Engineer: One glutamate on a helix of the target, a CBS domain-containing protein from Pseudonocardia, is ringed by three arginines and a glutamine of our 92-residue minibinder.

The target is: MPPMVESATPADPVKKIMAELVATVGYDESLRSVAQELVADEVGAVVVTSTGEPLGLISERDLVTVEATGGDLDTRQAADVMTTDLVTARREDSIESVGRLMLDAGVRHIVIKDGDDMVGLVSMRDVLAVLLEPPVSA

The starting binder is: SPPAPPEVAERIKAEVRWFMAQAVRVIDEPNAEKQVKRAIRRIYRQAQRRFGLDREEIARLFDEAREEFARENPEKAEEIRKIDEIRAKVVQ

Modelled complex:
């Protein structure tokens, strides 16, 4: 079988599967605007920014939590809800180790960094797709 | 159309500079065009939704930020040209 496309393996670095053009929202946007952006970009999380500076992360789960606790999506702002203690990994970390970090930290998204710079975002679905793909036998 | 207030203009340009910094790293990857188009559409959509800016003013602010990024990153000229070509394809 000729190797036409190589799929990622759990040992590969996470940079191979991470999303690099990450969806963003402004820090002062309403949570309803955040929800609209999640739908429009077909993503589970967005990075919150101020003048280009990444500040934190909001996920679909965060919006569900706000609604479940009686919050108002039209009046709460992204900065009020975002997590700033980001769970991060390096671009060279293995996909498997990033998946374990998600489980240990209880998060579905990991921010990928290069030094102080955010360079990508990886979701639990991205990791799961690699882990469930049968290995390609040589 | 009247120009955006300076604070709004700087916010849009900051988002464009952030986009450019990310895009130049990935522009040569096989699926880059789709991701770049989506990111550019997001910038336009958010500028219209949040600030009521029309397409012409958003394009002008995008151009200004793109020129600033190019001056700061002369070694990325080829990547920036590829991003320019993709932007020209975006209808919005």
């Amino acid at each position: 079988m000729p190797p036409m496309v190589e799929s990622a393996t759990p040992a590969d670095p996470v940079k191979k599967i991470m999303a690099e053009l990450v969806a963003t929202v402004g820090y002062d946007e309403s949570l309803r605007s955040v929800a609209q952006e999640l739908v429009a970009d077909e993503v589970g999380a967005v990075v919150v920014t101020s003048t280009g500076e990444p500040l934190g992360l909001i996920s679909e789960r965060d919006l569900v939590t706000v609604e479940a606790t009686g919050g108002d999506l039209d009046t709460r702002q992204a900065a009020d809800v975002m997590t700033t203690d980001l769970v991060t990994a390096r671009r060279e970390d293995s996909i498997e180790s990033v998946g374990r970090l998600m489980l240990d930290a209880g998060v579905r998204h990991i921010v990928i960094k290069d030094g102080d710079d955010m360079v990508g975002l990886v979701s639990m679905r991205d990791v799961l797709a690699v882990l469930l793909e049968p290995p390609v036998s040589a | 159309s009247p120009p955006a207030p300076p604070e709004v203009a700087e916010r849009i340009k900051a988002e464009v500079r952030w986009f450019m910094a990310q895009a130049v790293r990935v522009i040569d990857e096989p699926n880059a065009e789709k991701q770049v188009k989506r990111a550019i559409r997001r910038i336009y959509r958010q500028a219209q939704r949040r600030f009521g800016l029309d397409r012409e003013e958003i394009a002008r602010l995008f151009d200004e930020a793109r020129e600033e990024f190019a001056r700061e990153n002369p070694e990325k000229a080829e990547e920036i040209r590829k991003i320019d070509e993709i932007r020209a394809k975006v209808v919005q």

Analyst: Structures and binding changes here come from a computer model, not from experiments. Each round is compared with the reference, the best design so far.

Engineer: The first round changes binder Ala14 to Gly, Ala21 to Lys, Gln46 to Leu and Arg50 to Gln. What happens?

Analyst: In binder helix 1, Ala14 rests on target Thr51 and Ala21 has no stable contact. In helix 2, Gln46 hydrogen-bonds to target Glu37 and the Thr24 backbone, while Arg50 forms salt bridges with target Asp28 and Glu29. Predicted binding is improved, and all four substitutions enter the reference. Leu46 and Gln50 lie against target Glu29, and Gln50 bonds to the Asp28 backbone. Gly14 may give the target loop room, since binder Glu15 gains a bond to the Thr51 backbone, but no single substitution can be credited.

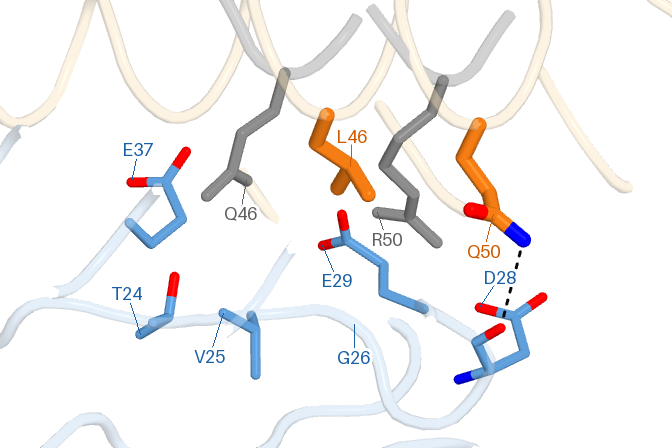
Arg50 to Gln and Gln46 to Leu near target Asp28, Glu29 and Glu37, with old side chains gray, new ones orange and target residues blue. Here and below, any dashes link polar atoms that lie close in one sampled model; the description keeps to bonds found in a majority of the models.

Engineer: What about Glu10 to Arg, Ala39 to Pro, Leu46 to Pro and Gln50 to Pro?

Analyst: Glu10 grazes target Thr51 and Ala39 grazes Leu21, while Leu46 and Gln50 cover target Glu29. The set is predicted to weaken binding greatly. Pro39 meets target Leu21, but positions 46 and 50 disengage. Proline lacks a backbone amide hydrogen, so three of them probably disrupt helix 2.

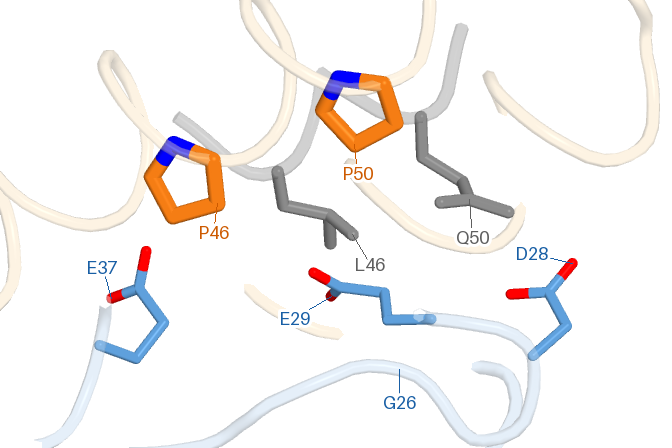
Gln50 to Pro and Leu46 to Pro beside target Asp28, Glu29 and Glu37.

Engineer: And Arg38 to Tyr, Arg42 to Thr, Leu46 to Val and Arg49 to Leu?

Analyst: Arg38 pairs with target Glu42, Arg42 with Asp41, and Arg49 with Glu37 and Glu29, which Leu46 also touches. Predicted binding is sharply reduced, and the binder cannot be placed reliably. Removing three positive charges opposite an acidic patch is a likely cause.

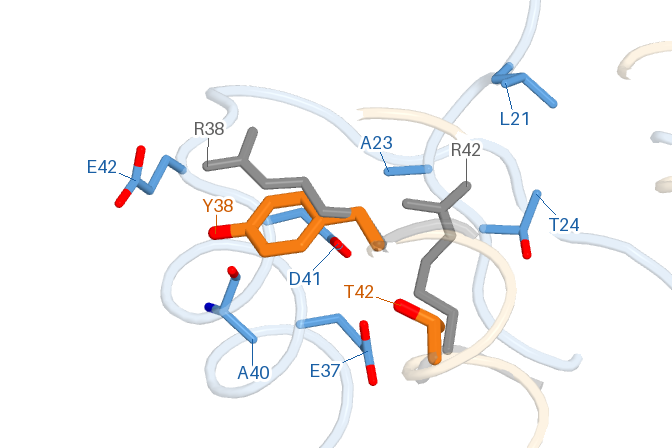
Arg38 to Tyr and Arg42 to Thr, overlaid on the reference pose, near target Glu37, Asp41 and Glu42.

Engineer: How does Arg49 to Glu fare alone?

Analyst: Arg49 bridges target Glu29 and Glu37. Reversing its charge is predicted to weaken binding severely. Glu49 finds no lasting partner, probably because those acids repel it, and a new salt bridge from binder Arg42 to target Glu29 does not compensate.

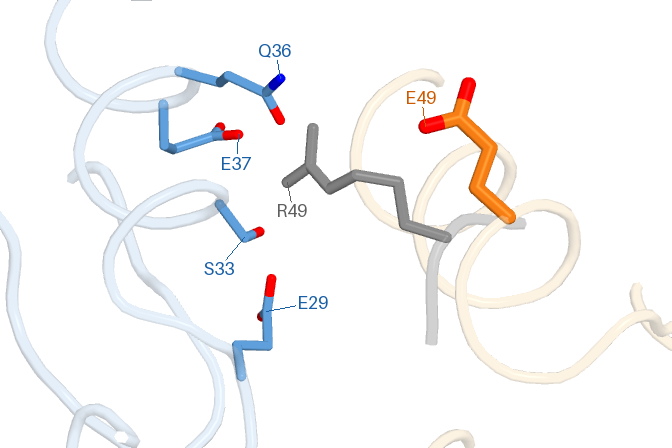
Arg49 to Glu opposite target Glu29, Gln36 and Glu37.

Engineer: Next come Glu15 to Asp, Arg25 to Met, Gln35 to Glu and Arg49 to Trp.

Analyst: Glu15 bonds to target Thr49 and the backbone of Thr51 and Gly52. Arg25 pairs with target Glu20, Gln35 touches Leu21, and Arg49 holds its two acids. Predicted binding is much reduced, with no trustworthy arrangement to inspect. Lost positive charge and aspartate's shorter reach may both contribute.

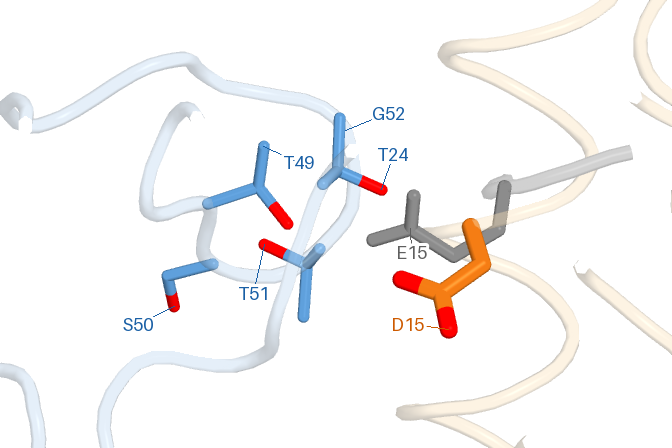
Glu15 to Asp beside target Thr49, Thr51 and Gly52.

Engineer: What follows from Gly14 to Ala, Phe19 to Lys, Leu46 to Met and Phe51 to Glu?

Analyst: Gly14 skims target Thr51 and Gly52, Phe19 leans on Leu21, Leu46 meets Glu29, and Phe51 has no regular target partner. Together they are predicted to weaken binding greatly. Ala14 touches target Thr51, Lys19 bonds to Thr24, and Met46 hardly reaches Glu29. Replacing two aromatic residues with charged ones may cost hydrophobic packing, both at the interface and within the binder.

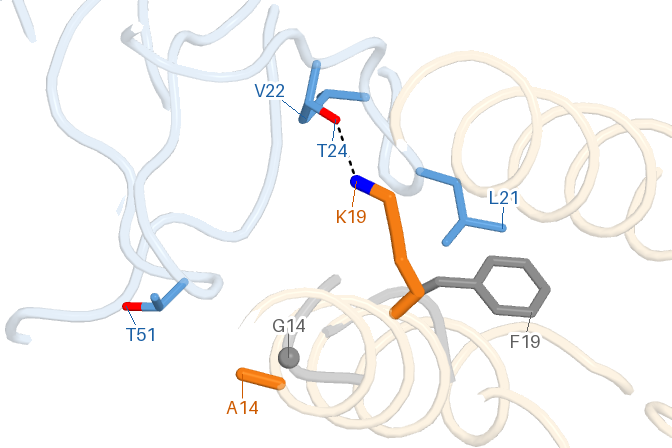
Phe19 to Lys and Gly14 to Ala near target Leu21, Thr24 and Thr51.

Engineer: Consider Gly14 to His, Gln35 to Leu, Arg49 to Asn and Gln50 to Lys.

Analyst: Their target neighbors are, respectively, Thr51, Leu21, Glu29 with Glu37, and Asp28 with Glu29. Predicted binding is strongly reduced. His14, Leu35 and Lys50 all touch the target, but Asn49 does not, and binder Glu15 loses two hydrogen bonds. The missing arginine and crowding by histidine are both plausible causes.

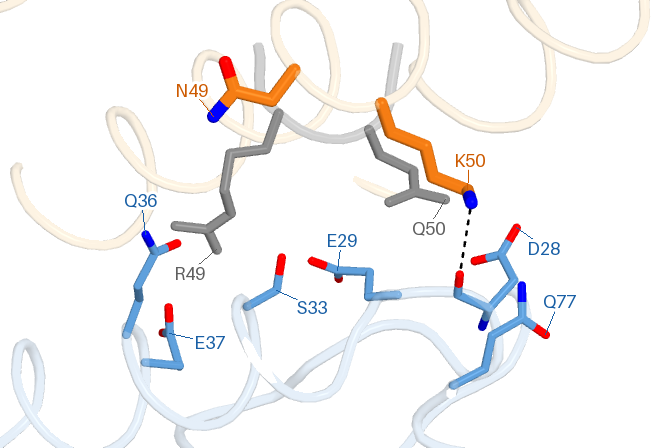
Gln50 to Lys and Arg49 to Asn near target Asp28, Glu29 and Glu37.

Engineer: What does Trp18 to Phe do?

Analyst: Trp18, in helix 1, lies on target Thr24, Thr49, Gly52 and Pro54. The substitution is predicted to strengthen binding and joins the reference. Phe18 gives up target Thr49, keeps the others and adds Val22 and Met118. The smaller ring, without tryptophan's polar nitrogen, seems to fit this largely nonpolar patch better.

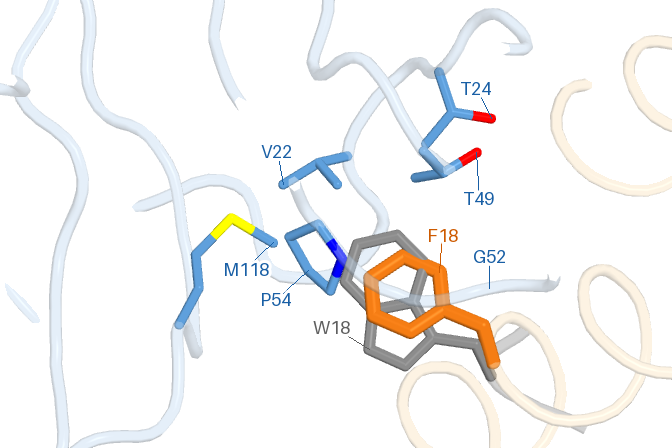
Trp18 to Phe among target Val22, Thr24, Pro54 and Met118.

Engineer: Then Glu10 to Arg, Arg11 to Asn, Val26 to Ala and Arg42 to Leu?

Analyst: Glu10 is peripheral, Arg11 engages target Tyr27 and Asp28, and Val26 touches Glu20 and Leu21. Arg42 pairs with target Asp41 and bonds to the Val22 backbone. Predicted binding is greatly reduced. Ala26 keeps its neighbors, but Asn11 only brushes target Thr51 and Leu42 retains just Glu37. The lost salt bridges probably matter, though their effects cannot be separated.

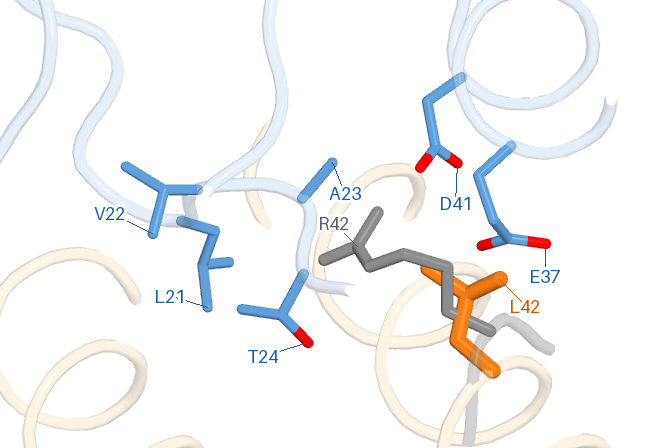
Arg42 to Leu near target Val22, Glu37 and Asp41.

Engineer: How about Arg38 to Lys?

Analyst: Arg38 bonds to the backbone of target Asp41 and forms a salt bridge with Glu42. Although the charge is preserved, the substitution is predicted to weaken binding substantially. Lys38 holds on to Asp41 but loses Glu42, suggesting that arginine's longer, forked side chain is needed to span both.

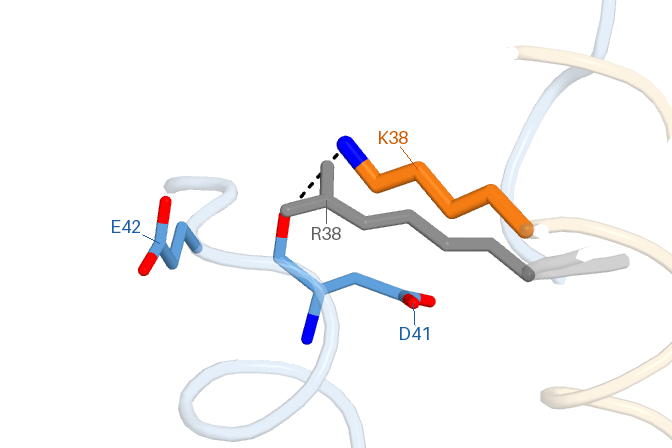
Arg38 to Lys beside target Asp41 and Glu42.

Engineer: And Leu46 to Asn?

Analyst: Leu46 sits against target Glu29. Predicted binding is reduced. Asn46 bonds to the target's Thr24 backbone, as the original glutamine does, but contacts elsewhere disappear, including binder Arg38's salt bridge. A polar group must shed water to form such a bond, so it may offer less than leucine's packing.

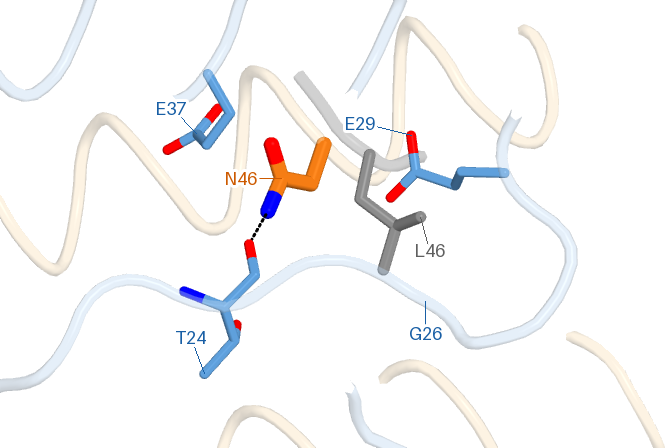
Leu46 to Asn near target Thr24 and Glu29.

Engineer: This round has Pro30 to Trp, Gln35 to Phe, Arg49 to Lys and Gln50 to Asn.

Analyst: Pro30, in a binder loop, touches target Pro3, and Gln35 touches Leu21. Arg49 now engages target Gln36 and Glu37, and Gln50 bonds to the Asp28 backbone. Predicted binding is sharply reduced. Trp30 covers target Pro2 and Pro3 and Phe35 stays on Leu21, but Lys49 and Asn50 largely let go. Shorter reach at those two positions may be responsible.

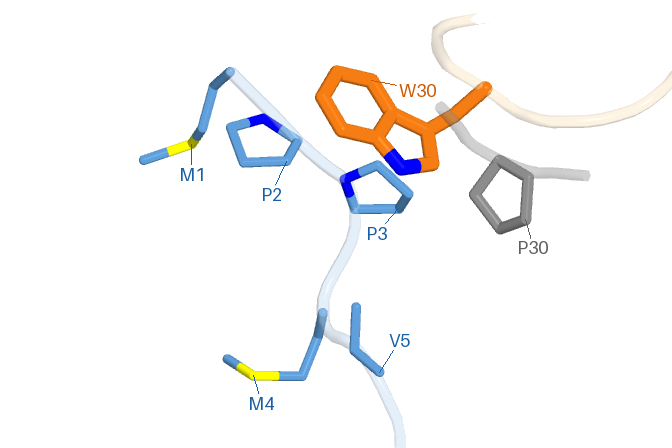
Pro30 to Trp beside target Pro2 and Pro3.

Engineer: What happens with Glu10 to Gln?

Analyst: Glu10 makes only glancing contact with target Thr51. Predicted binding is essentially unchanged, so the reference keeps glutamate. Gln10 is equally detached, which suggests that this negative charge contributes little.

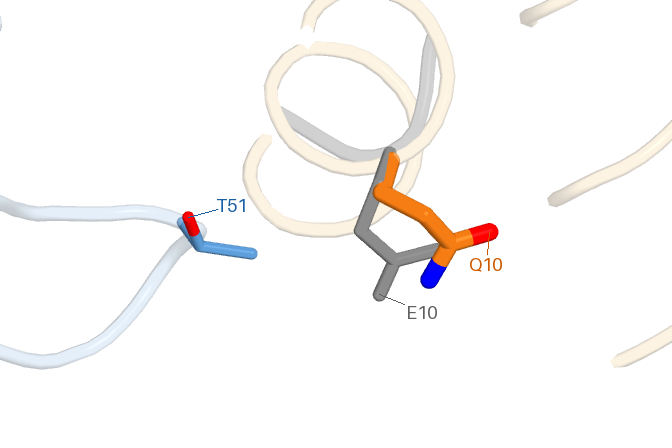
Glu10 to Gln near target Thr51.

Engineer: And with Glu15 to Leu?

Analyst: Glu15 hydrogen-bonds to target Thr49, Thr51 and Gly52. Leucine is predicted to weaken binding greatly. It merely brushes those residues, and its hydrocarbon side chain cannot accept hydrogen bonds, which likely explains the loss.

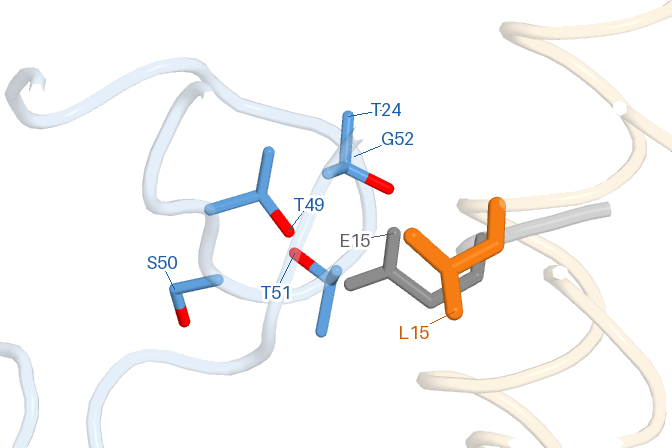
Glu15 to Leu facing target Thr49, Thr51 and Gly52.

Engineer: What about Ile12 to Val?

Analyst: Ile12, in helix 1, has no persistent contact with the target. Predicted binding is reduced. Val12 has none either, so direct contacts do not explain this. Hydrogen bonds shift at binder Glu15 and Gln50, perhaps through altered packing inside the binder.

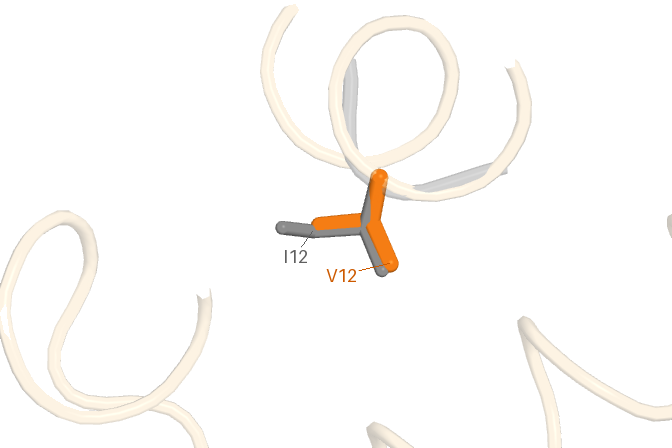
Ile12 to Val, with no target residue close enough to draw.

Engineer: How does Glu15 to Ile compare with the reference?

Analyst: Glu15 again starts out bonded to target Thr49 and the adjoining loop backbone. Predicted binding is much reduced. Ile15 sits loosely along target Thr49 through Gly52. As with leucine, nonpolar bulk appears unable to replace the carboxylate.

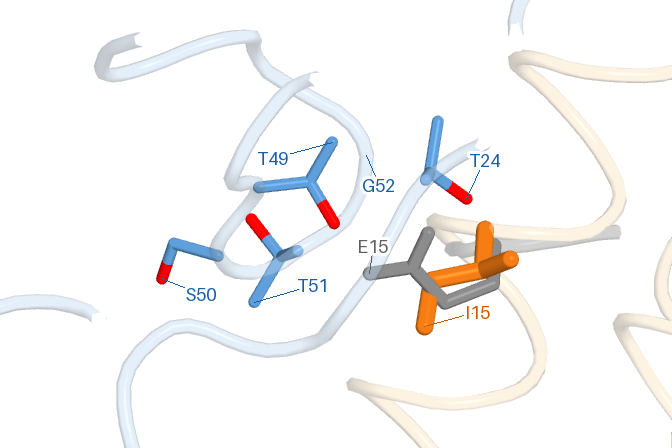
Glu15 to Ile beside target Thr49, Ser50, Thr51 and Gly52.

Engineer: Now take Gly14 to Ala, Phe18 to Arg, Arg25 to Ala and Val26 to Met.

Analyst: Gly14 lies by target Thr51, Phe18 fills the nonpolar patch, Arg25 pairs with target Glu20, and Val26 touches Glu20 and Leu21. The combination is predicted to weaken binding severely. The binder shifts, bringing Ala14 to target Glu20 and Arg18 loosely alongside target Ile17, Met18 and Ala19, while binder positions 25 and 26 detach. Putting a charge in place of the ring plausibly drives the move.

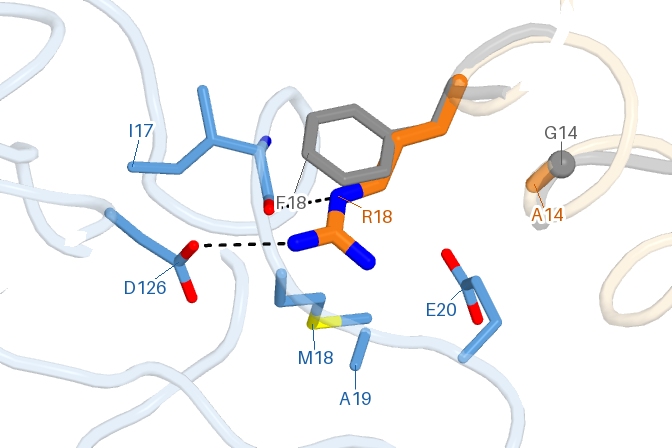
Phe18 to Arg and Gly14 to Ala, with the old binder overlaid on the new pose, near target Ile17, Met18, Ala19 and Glu20.

Engineer: What of Arg11 to Gln, Phe19 to Leu, Val36 to Thr and Ala39 to Thr?

Analyst: Arg11 holds target Tyr27 and Asp28. Phe19 rests on target Leu21, which Val36 and Ala39 lightly flank. Predicted binding is greatly reduced, and the binder's placement becomes uncertain. Losing a salt bridge while disturbing the nonpolar surroundings of Leu21 could account for it.

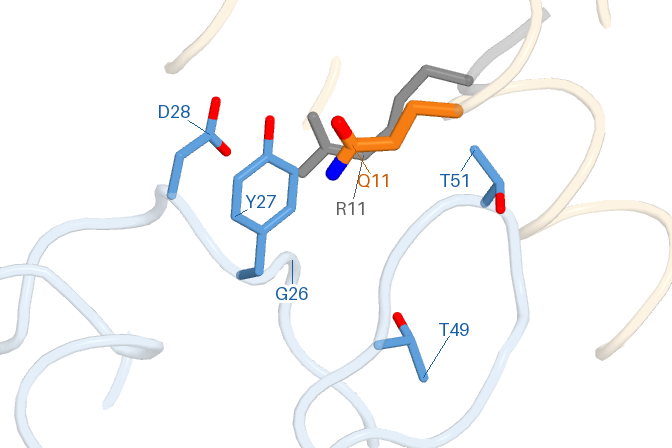
Arg11 to Gln near target Tyr27 and Asp28.

Engineer: And Pro30 to Val?

Analyst: Pro30 lies against target Pro3. Predicted binding is about the same, and the reference keeps proline. Val30 scarcely reaches Pro3, so that contact seems dispensable.

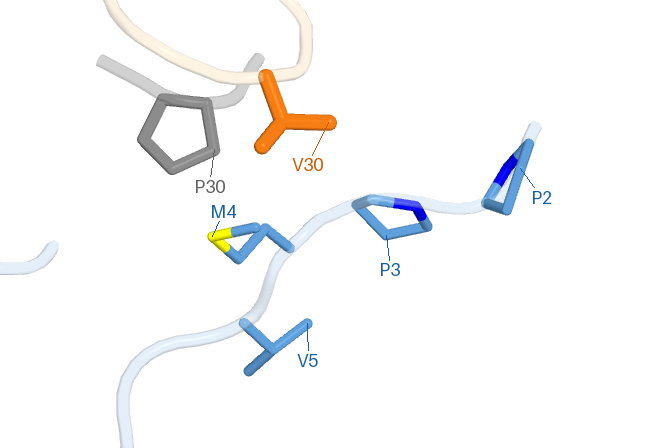
Pro30 to Val near target Pro2, Pro3 and Met4.

Engineer: Which design comes out best overall?

Analyst: The one carrying Ala14 to Gly, Trp18 to Phe, Ala21 to Lys, Gln46 to Leu and Arg50 to Gln. Its predicted binding is greatly improved over the start, and its interface is modelled with confidence.

Its sequence is: SPPAPPEVAERIKGEVRFFMKQAVRVIDEPNAEKQVKRAIRRIYRLAQRQFGLDREEIARLFDEAREEFARENPEKAEEIRKIDEIRAKVVQ

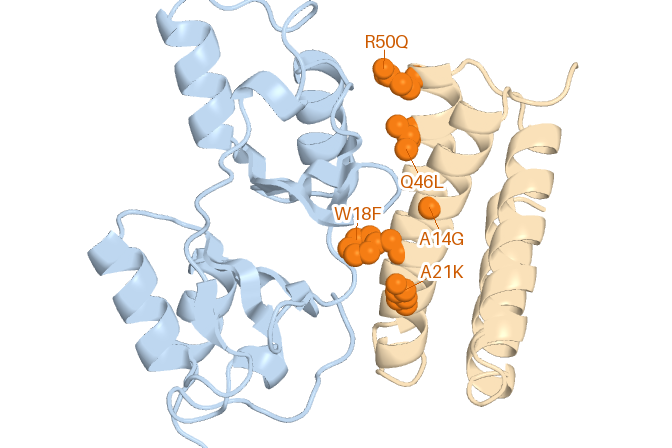
The final complex, with the target pale blue, the binder pale orange and side chains that differ from the start as orange spheres.

Engineer: So what does this target want from a binder?

Analyst: On helix 2, the predictions favor arginines at 38, 42, 45 and 49, facing target Glu37, Asp41 and Glu42. Single substitutions support 38 and 49, whereas 42 changes only in groups and 45 is untested. Leu46 and Gln50 sit against target Glu29, with leucine preferred to asparagine at 46.

On helix 1, they favor glutamate at 15 to hydrogen-bond with target Thr49, Thr51 and Gly52, and phenylalanine at 18 for the patch around target Val22, Pro54 and Met118. Grouped substitutions also suggest keeping Gly14, Phe19 against target Leu21, and Arg11 and Arg25 opposite target Asp28 and Glu20.

They disfavor leucine or isoleucine at 15, lysine at 38, an acid at 49 and, probably, prolines within helix 2 or charges replacing the phenylalanines. Positions 10 and 30 tolerate glutamine and valine respectively, but Ile12 is best kept, even without a target contact of its own.